Q: The target is a bacterial methylated-DNA--protein-cysteine methyltransferase: MKIFYTVMRYPLGVLLVGATERGLCTVQFGDSARALERALRHQYTAVQLQRDKAHLTAWVKALRGYFQGHEIAPHLPLDVQATTFQRRVWKELQKIPYGQTRSYSEIARAIGHPKAARAVARACAANPVPIVIPCHRVIRSDGSLGGYSGGRARKRALLSLERALGQPRAKHS

The starting design is a 73-residue minibinder: SLESLSPSARARELYRRWIYSGRASSAGRSGGELSERDDEALNEALRRWFRSGFESDEAARELSAVLEEILRQ

Predicted starting complex, target first:
Amino acid sequence: MKIFYTVMRYPLGVLLVGATERGLCTVQFGDSARALERALRHQYTAVQLQRDKAHLTAWVKALRGYFQGHEIAPHLPLDVQATTFQRRVWKELQKIPYGQTRSYSEIARAIGHPKAARAVARACAANPVPIVIPCHRVIRSDGSLGGYSGGRARKRALLSLERALGQPRAKHS
Amino acid sequence: SLESLSPSARARELYRRWIYSGRASSAGRSGGELSERDDEALNEALRRWFRSGFESDEAARELSAVLEEILRQ
Repeated sequence: MKIFYTVMRYPLGVLLVGATERGLCTVQFGDSARALERALRHQYTAVQLQRDKAHLTAWVKALRGYFQGHEIAPHLPLDVQATTFQRRVWKELQKIPYGQTRSYSEIARAIGHPKAARAVARACAANPVPIVIPCHRVIRSDGSLGGYSGGRARKRALLSLERALGQPRAKHS
Repeated sequence: SLESLSPSARARELYRRWIYSGRASSAGRSGGELSERDDEALNEALRRWFRSGFESDEAARELSAVLEEILRQ
């Protein structure tokens, strides 16, 4: 298996974006490209890793658009390993519009398992492609953030960014 | 120090301080620690900076000015 990757900047640091020939397989937050590349090599010891921005052009463009207020296109290909339950959760997450949130309980109800909010939280934590599958948009029913695999500060930053970009200017064009 | 940073680097550092302060607005919680005027000024400055792709020195300076004022509070 071969993973192509690149690193791009966002306001709190850098993102590593990786794809197989079948689609996007990983998005990782970090503070430096060197640290992210080192972590990737430790994670994928039996995999060919190639830094190749050209293979990631569509995903880099989509992620830049996200940070500028645009929805990520739902039909760009993913190559993620998932249980049936994880696929149902992640599909439901992708329906949450830019600038909106849902609770873990709301997601559990939407997938037909109304008492499974903690299992939904575990599926969110297992998401290998944050931002693209927007697990940061799922919060606790009391409005508190809950957990996030990239850390609560990064979750807060993504939600703050979406709040800012989802609000209209005081005067229309 | 902040004084020695480029406009872009200064804006990023002040934004990090704002985010890590825990005072940043998020979904499920309003910007209740800021006046309506300060909240609107911050959101407008963030919007300009984000839409520039974090590349505009003018947007960075505007955001830094807003954040410096808010962080003094």

How does it sit on the target?

A: Every structure and binding outcome here is computed rather than measured. On the binder's first helix, Tyr15 rests against target Pro11 and Leu12, and Ile19 against target Ala153 and Ala157. On its second, Phe50 meets target Pro11, Leu161 and Leu165, while Asp39 forms a salt bridge with target Arg163. The connecting loop lies along target Arg156 and Leu159.

Q: Would the glutamate 44 to leucine mutant bind better or worse than the starting design?

A: Neither; predicted binding is about the same. Neither side chain makes a lasting target contact from this spot on the second helix. Binder Ala27 loses touch with target Leu159, and the starting design remains the running best.

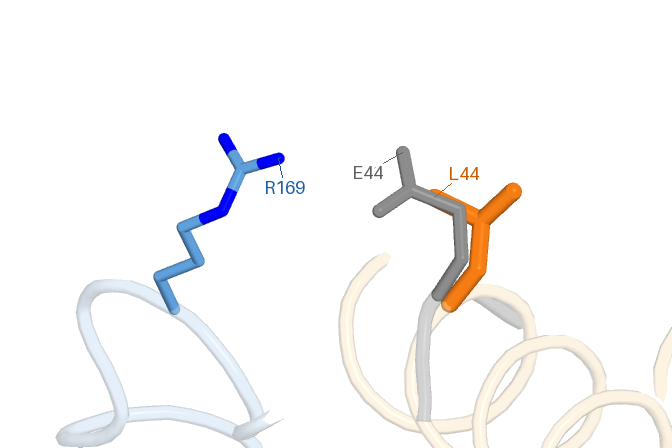
Glutamate 44 (gray) to leucine (orange), with target Arg169 (blue). Here and below, any dashes link polar atoms that lie close in one sampled model; some don't hold up in repeat predictions, and the text doesn't count them.

Q: How does phenylalanine 50 to histidine alter recognition of the target?

A: Predicted recognition is essentially unchanged. Histidine keeps the contacts with target Pro11, Leu161 and Leu165 and adds a hydrogen bond to the backbone of target Phe67. Binder Arg51 loses its backbone hydrogen bond to target Gln68, perhaps offsetting that gain. Phe50 stays.

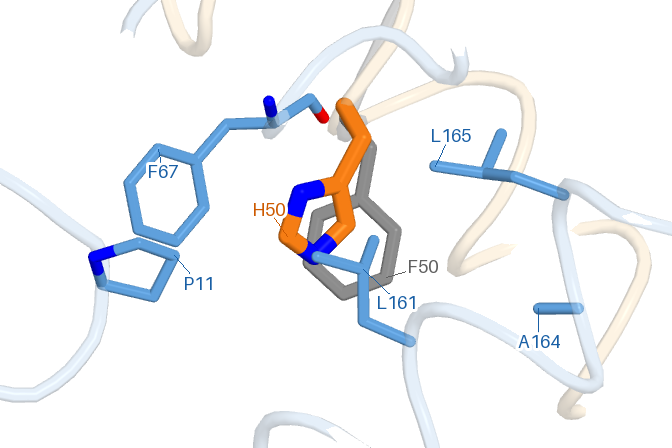
Phenylalanine 50 to histidine, with target Pro11, Phe67, Leu161 and Leu165.

Q: Briefly, what does phenylalanine 50 to isoleucine do to binding?

A: It impairs predicted binding and is dropped. The mutant cannot be placed reliably on the target. Isoleucine branches right beside the backbone, which may fit poorly against target Leu161 and Leu165.

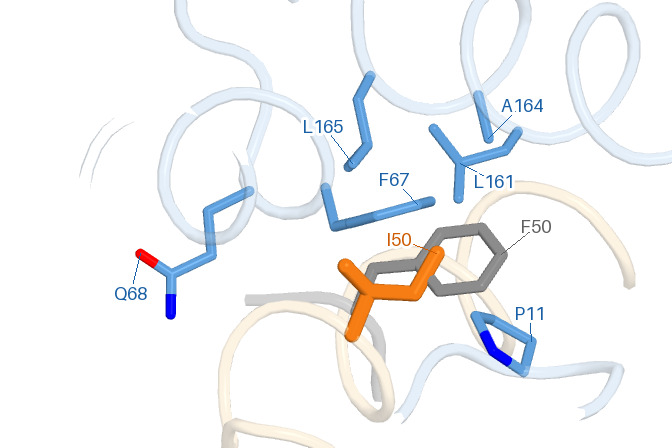
Phenylalanine 50 to isoleucine, with target Pro11, Leu161 and Leu165.

Q: Does arginine 47 to methionine tend to improve or spoil binding?

A: It is predicted to spoil it badly, so Arg47 stays. From the second helix, arginine donates a hydrogen bond to the backbone of target Ala164. Methionine has neither the donor nor the charge, which may be why no dependable binding arrangement emerges.

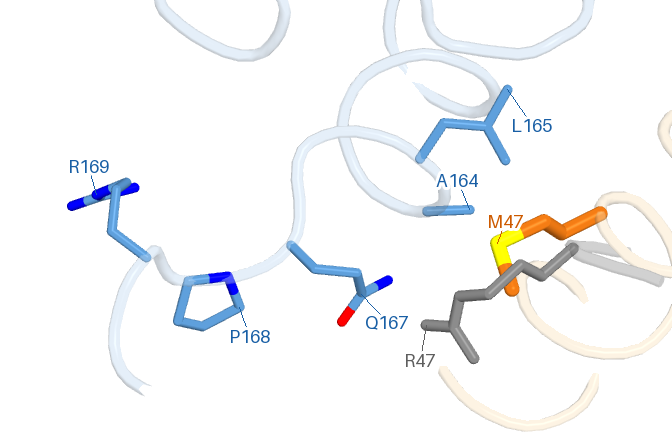
Arginine 47 to methionine, with target Ala164, Leu165 and Gln167.

Q: Does isoleucine 19 to glycine gain affinity?

A: No, it reduces predicted affinity, and the binder's placement becomes uncertain. Glycine removes the side chain covering target Ala153 and Ala157 and may also loosen the first helix. Ile19 is kept.

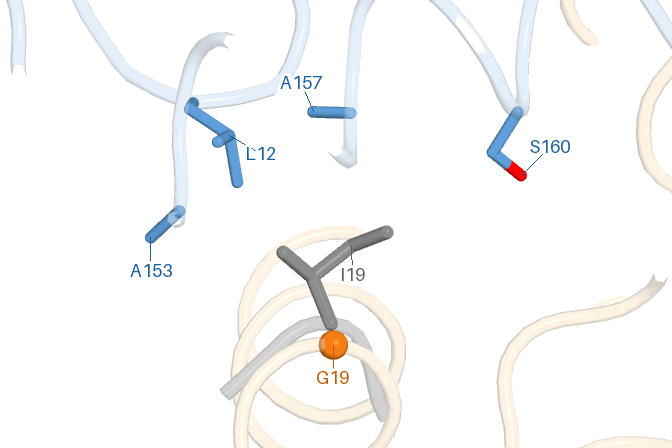
Isoleucine 19 to glycine, laid onto the earlier design's pose, with target Ala153 and Ala157.

Q: What happens to predicted affinity with tyrosine 15 to phenylalanine?

A: It holds steady, so the change is not adopted. The ring still meets target Pro11 and Leu12 and now reaches Ala157 too, suggesting that the hydroxyl is dispensable.

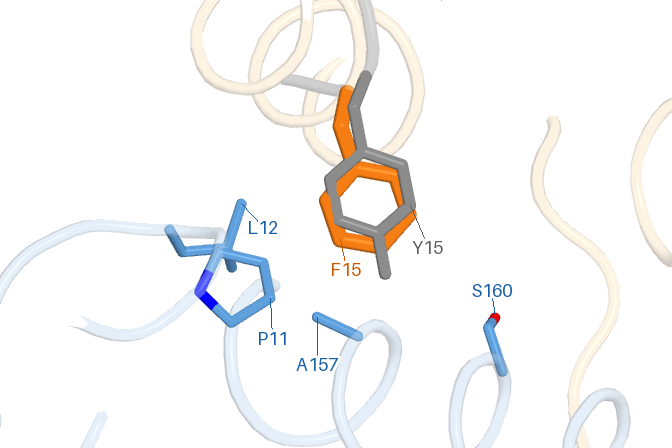
Tyrosine 15 to phenylalanine, with target Pro11, Leu12 and Ala157.

Q: Would asparagine 43 to glutamine bind better or worse than the running best?

A: Better; predicted binding improves, making this the running best. On the second helix, asparagine hydrogen-bonds to target Arg163, whereas the longer glutamine lies against it. Binder Arg16 also gains a salt bridge with target Asp31, and binder Tyr20 reaches target Leu12, so the benefit may be spread across the interface.

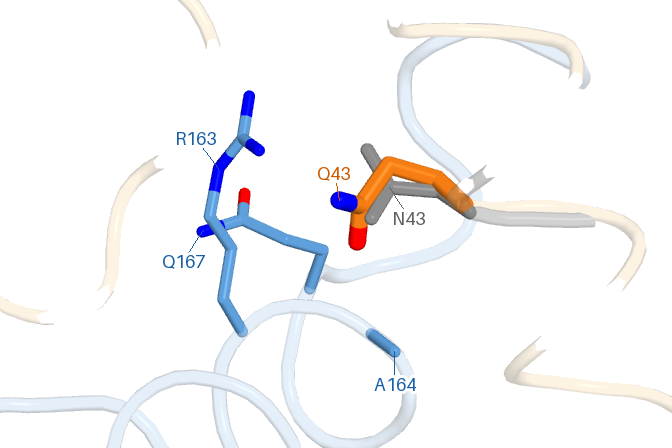
Asparagine 43 to glutamine, with target Arg163, Ala164 and Gln167.

Q: How does phenylalanine 50 to methionine affect recognition?

A: Modelled recognition worsens sharply, and Phe50 stays. The ring sits among target Pro11, Leu161, Ala164 and Leu165, while the mutant has no trustworthy pose. A flexible, unbranched chain may fill that space poorly despite being hydrophobic.

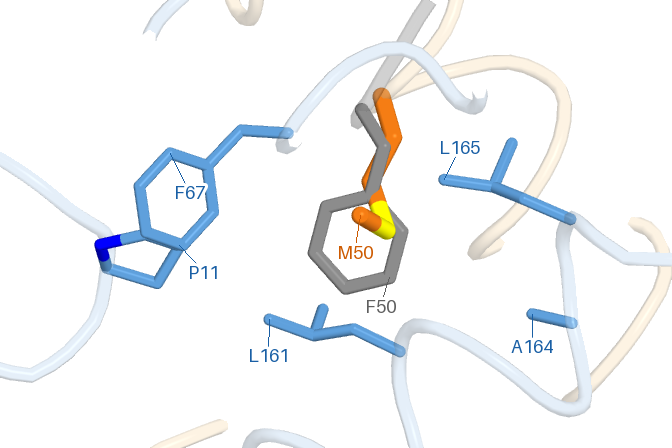
Phenylalanine 50 to methionine, with target Pro11, Leu161, Ala164 and Leu165.

Q: And isoleucine 19 to tryptophan, in brief?

A: It greatly impairs predicted binding and is discarded. Isoleucine fits against target Leu12, Ala153 and Ala157. The mutant's contacts are uncertain, but tryptophan is probably too bulky where the helices approach so closely.

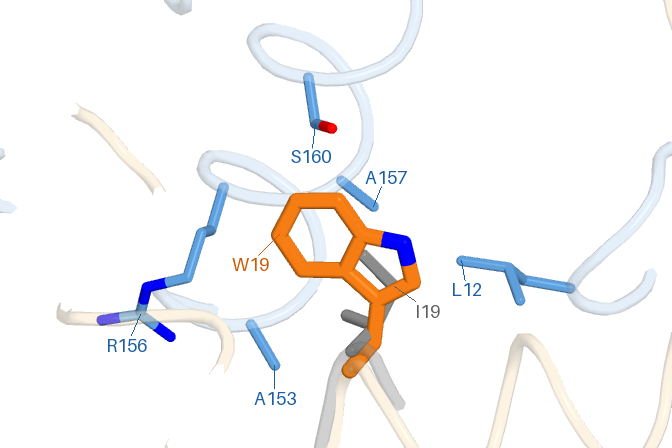
Isoleucine 19 to tryptophan, with target Leu12, Ala153 and Ala157.

Q: With Gln43 in the binder, does tyrosine 15 to phenylalanine tend to help or hurt?

A: It is predicted to help, and joins the running best. The ring again adds target Ala157 to Pro11 and Leu12. Binder Gln43 gains a hydrogen bond to the backbone of target Ala164, and binder Ile19 trades target Leu12 for Arg156, while the recent gains at binder Arg16 and Tyr20 disappear. The same change is neutral alongside Asn43, so its value seems to depend on the surrounding design.

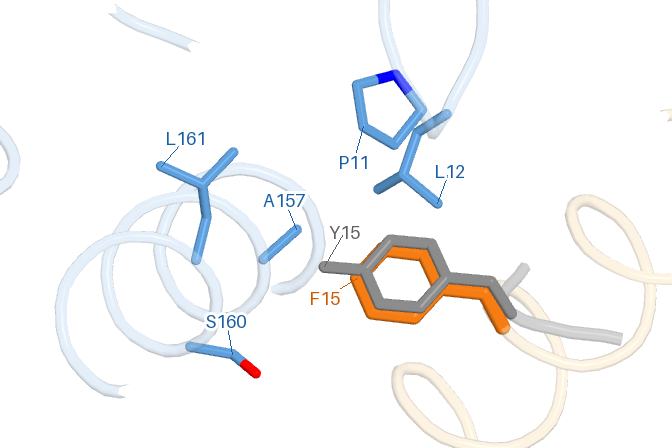
Tyrosine 15 to phenylalanine, with target Pro11, Leu12, Ala157 and Leu161.

Q: Is serine 25 to arginine a gain in affinity?

A: No, predicted affinity is about the same, and Ser25 stays. This loop serine hydrogen-bonds to target Arg163. Arginine lies against that residue instead, but bringing two positive charges together may cancel any benefit.

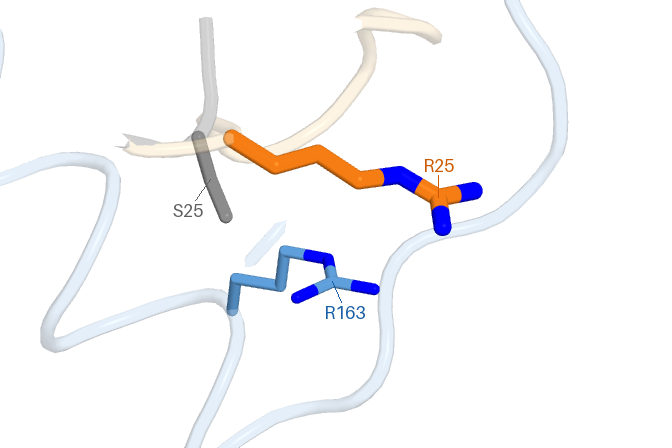
Serine 25 to arginine, with target Arg163.

Q: Describe the effect of phenylalanine 50 to leucine.

A: Predicted affinity rises, and Leu50 is carried forward. Leucine keeps target Leu161 and Leu165 but gives up Pro11 and Ala164, and binder Phe54 loses target Phe67. The contacts alone do not explain the gain. Shape may matter: leucine branches at the gamma carbon, as phenylalanine and histidine do and isoleucine and methionine do not.

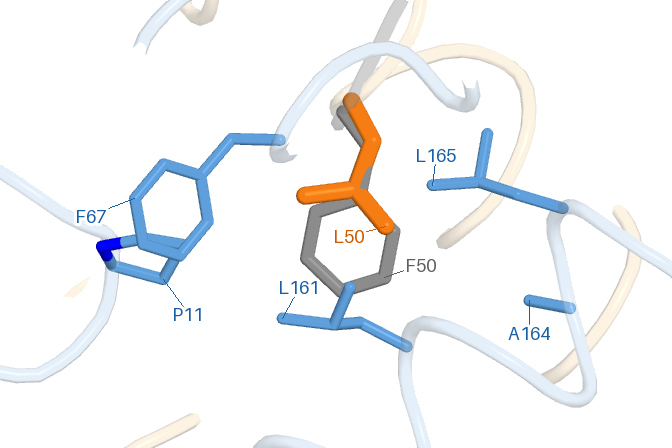
Phenylalanine 50 to leucine, with target Pro11, Phe67, Leu161 and Leu165.

Q: If I order arginine 47 to lysine, should I expect better or worse binding?

A: Neither; expect about the same, so Arg47 remains. Lysine loses the hydrogen bond to target Ala164 and only grazes that region, while binder Ser26 gains one to the backbone of target Gly143. Given the methionine result, a charged tip may matter more than that particular bond.

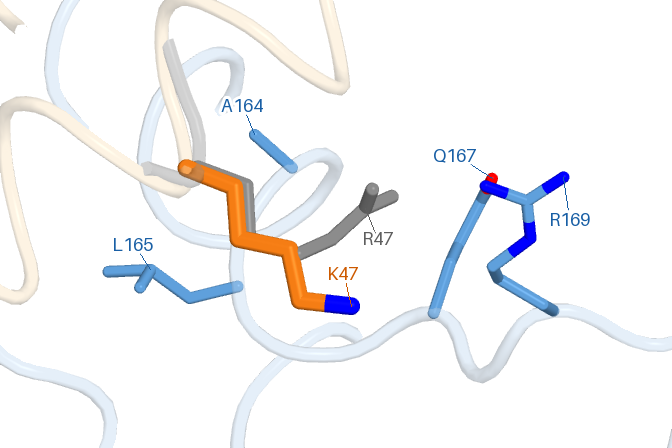
Arginine 47 to lysine, with target Ala164, Leu165 and Gln167.

Q: What does isoleucine 19 to proline do to recognition?

A: Predicted recognition becomes far worse, with no credible bound arrangement, so Ile19 stays. Proline lacks the backbone hydrogen-bond donor a helix relies on, and probably distorts the stretch facing target Ala153, Arg156 and Ala157.

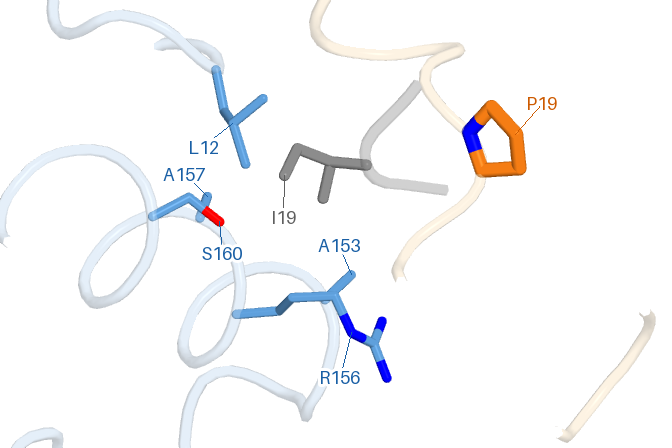
Isoleucine 19 to proline, laid onto the earlier design's pose, with target Ala153, Arg156 and Ala157.

Q: In short, serine 26 to isoleucine and binding?

A: It improves predicted binding and becomes the running best. Serine only brushes target Gly143 and Leu145, whereas isoleucine nestles against target Leu145, Arg156 and Leu159. The backbones of binder Ala24 and Ser25 gain hydrogen bonds to target Arg156 and Ser160 respectively, though binder Gln43 leaves target Arg163. A hydrophobic anchor plausibly settles the loop.

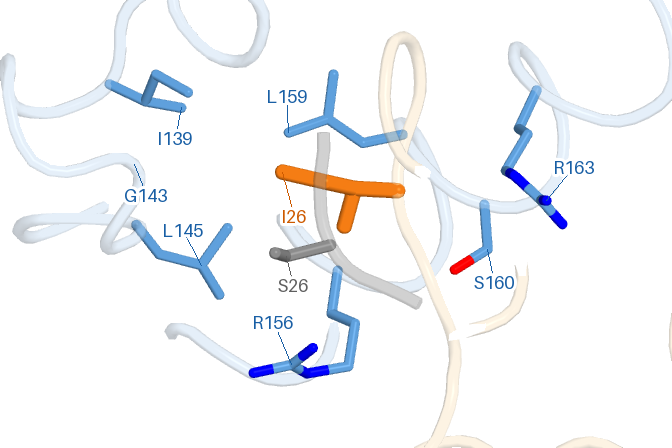
Serine 26 to isoleucine, with the old binder laid onto the new pose, beside target Leu145, Arg156 and Leu159.

Q: How does affinity respond to serine 8 to proline?

A: Predicted affinity holds steady, and Ser8 is retained. Neither residue has a stable target contact, though binder Phe54 loses touch with target Arg9. Position 8 lies near the start of the first helix, where proline is usually easier to accommodate.

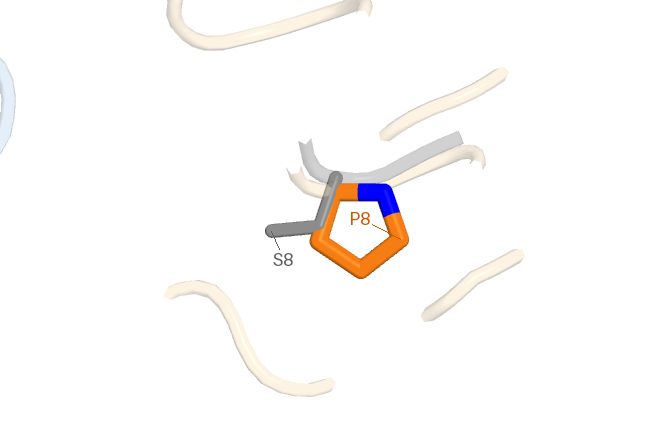
Serine 8 to proline, with no target residue close enough to be drawn.

Q: Which design is best overall?

A: The one combining Phe15, Ile26, Gln43 and Leu50. It is predicted to bind far better than the start, with a confidently modelled interface.

Its sequence is: SLESLSPSARARELFRRWIYSGRASIAGRSGGELSERDDEALQEALRRWLRSGFESDEAARELSAVLEEILRQ

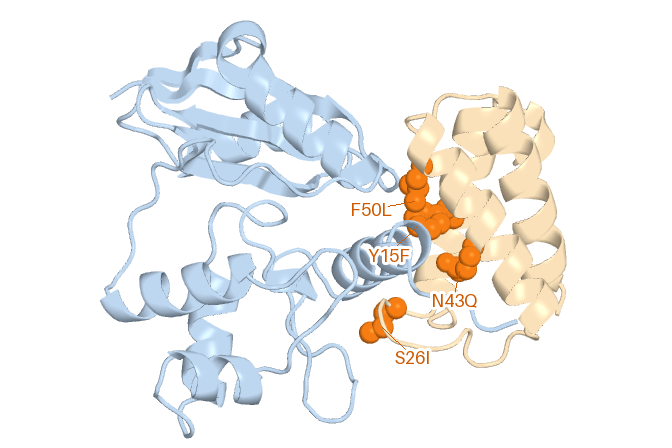
The whole final complex, with the target pale blue, the binder pale orange and side chains that differ from the start as orange spheres.

Q: What does this target want from a binder?

A: The predictions favor well-fitted hydrophobic side chains along the target helix from Ala153 to Leu165 and its neighboring loops. That means Phe15 against target Pro11 and Leu12, Ile19 over target Ala153 and Ala157, Ile26 against target Leu145 and Leu159, and Leu50 against target Leu161 and Leu165. Around target Arg163 and Ala164 they favor polar partners: Asp39 for the salt bridge, glutamine at binder position 43 and a positive side chain at 47.

They argue against glycine, tryptophan or proline at binder position 19, isoleucine or methionine at 50, and methionine at 47. The changes at 8 and 44, which lack steady target contacts, bring no predicted gain.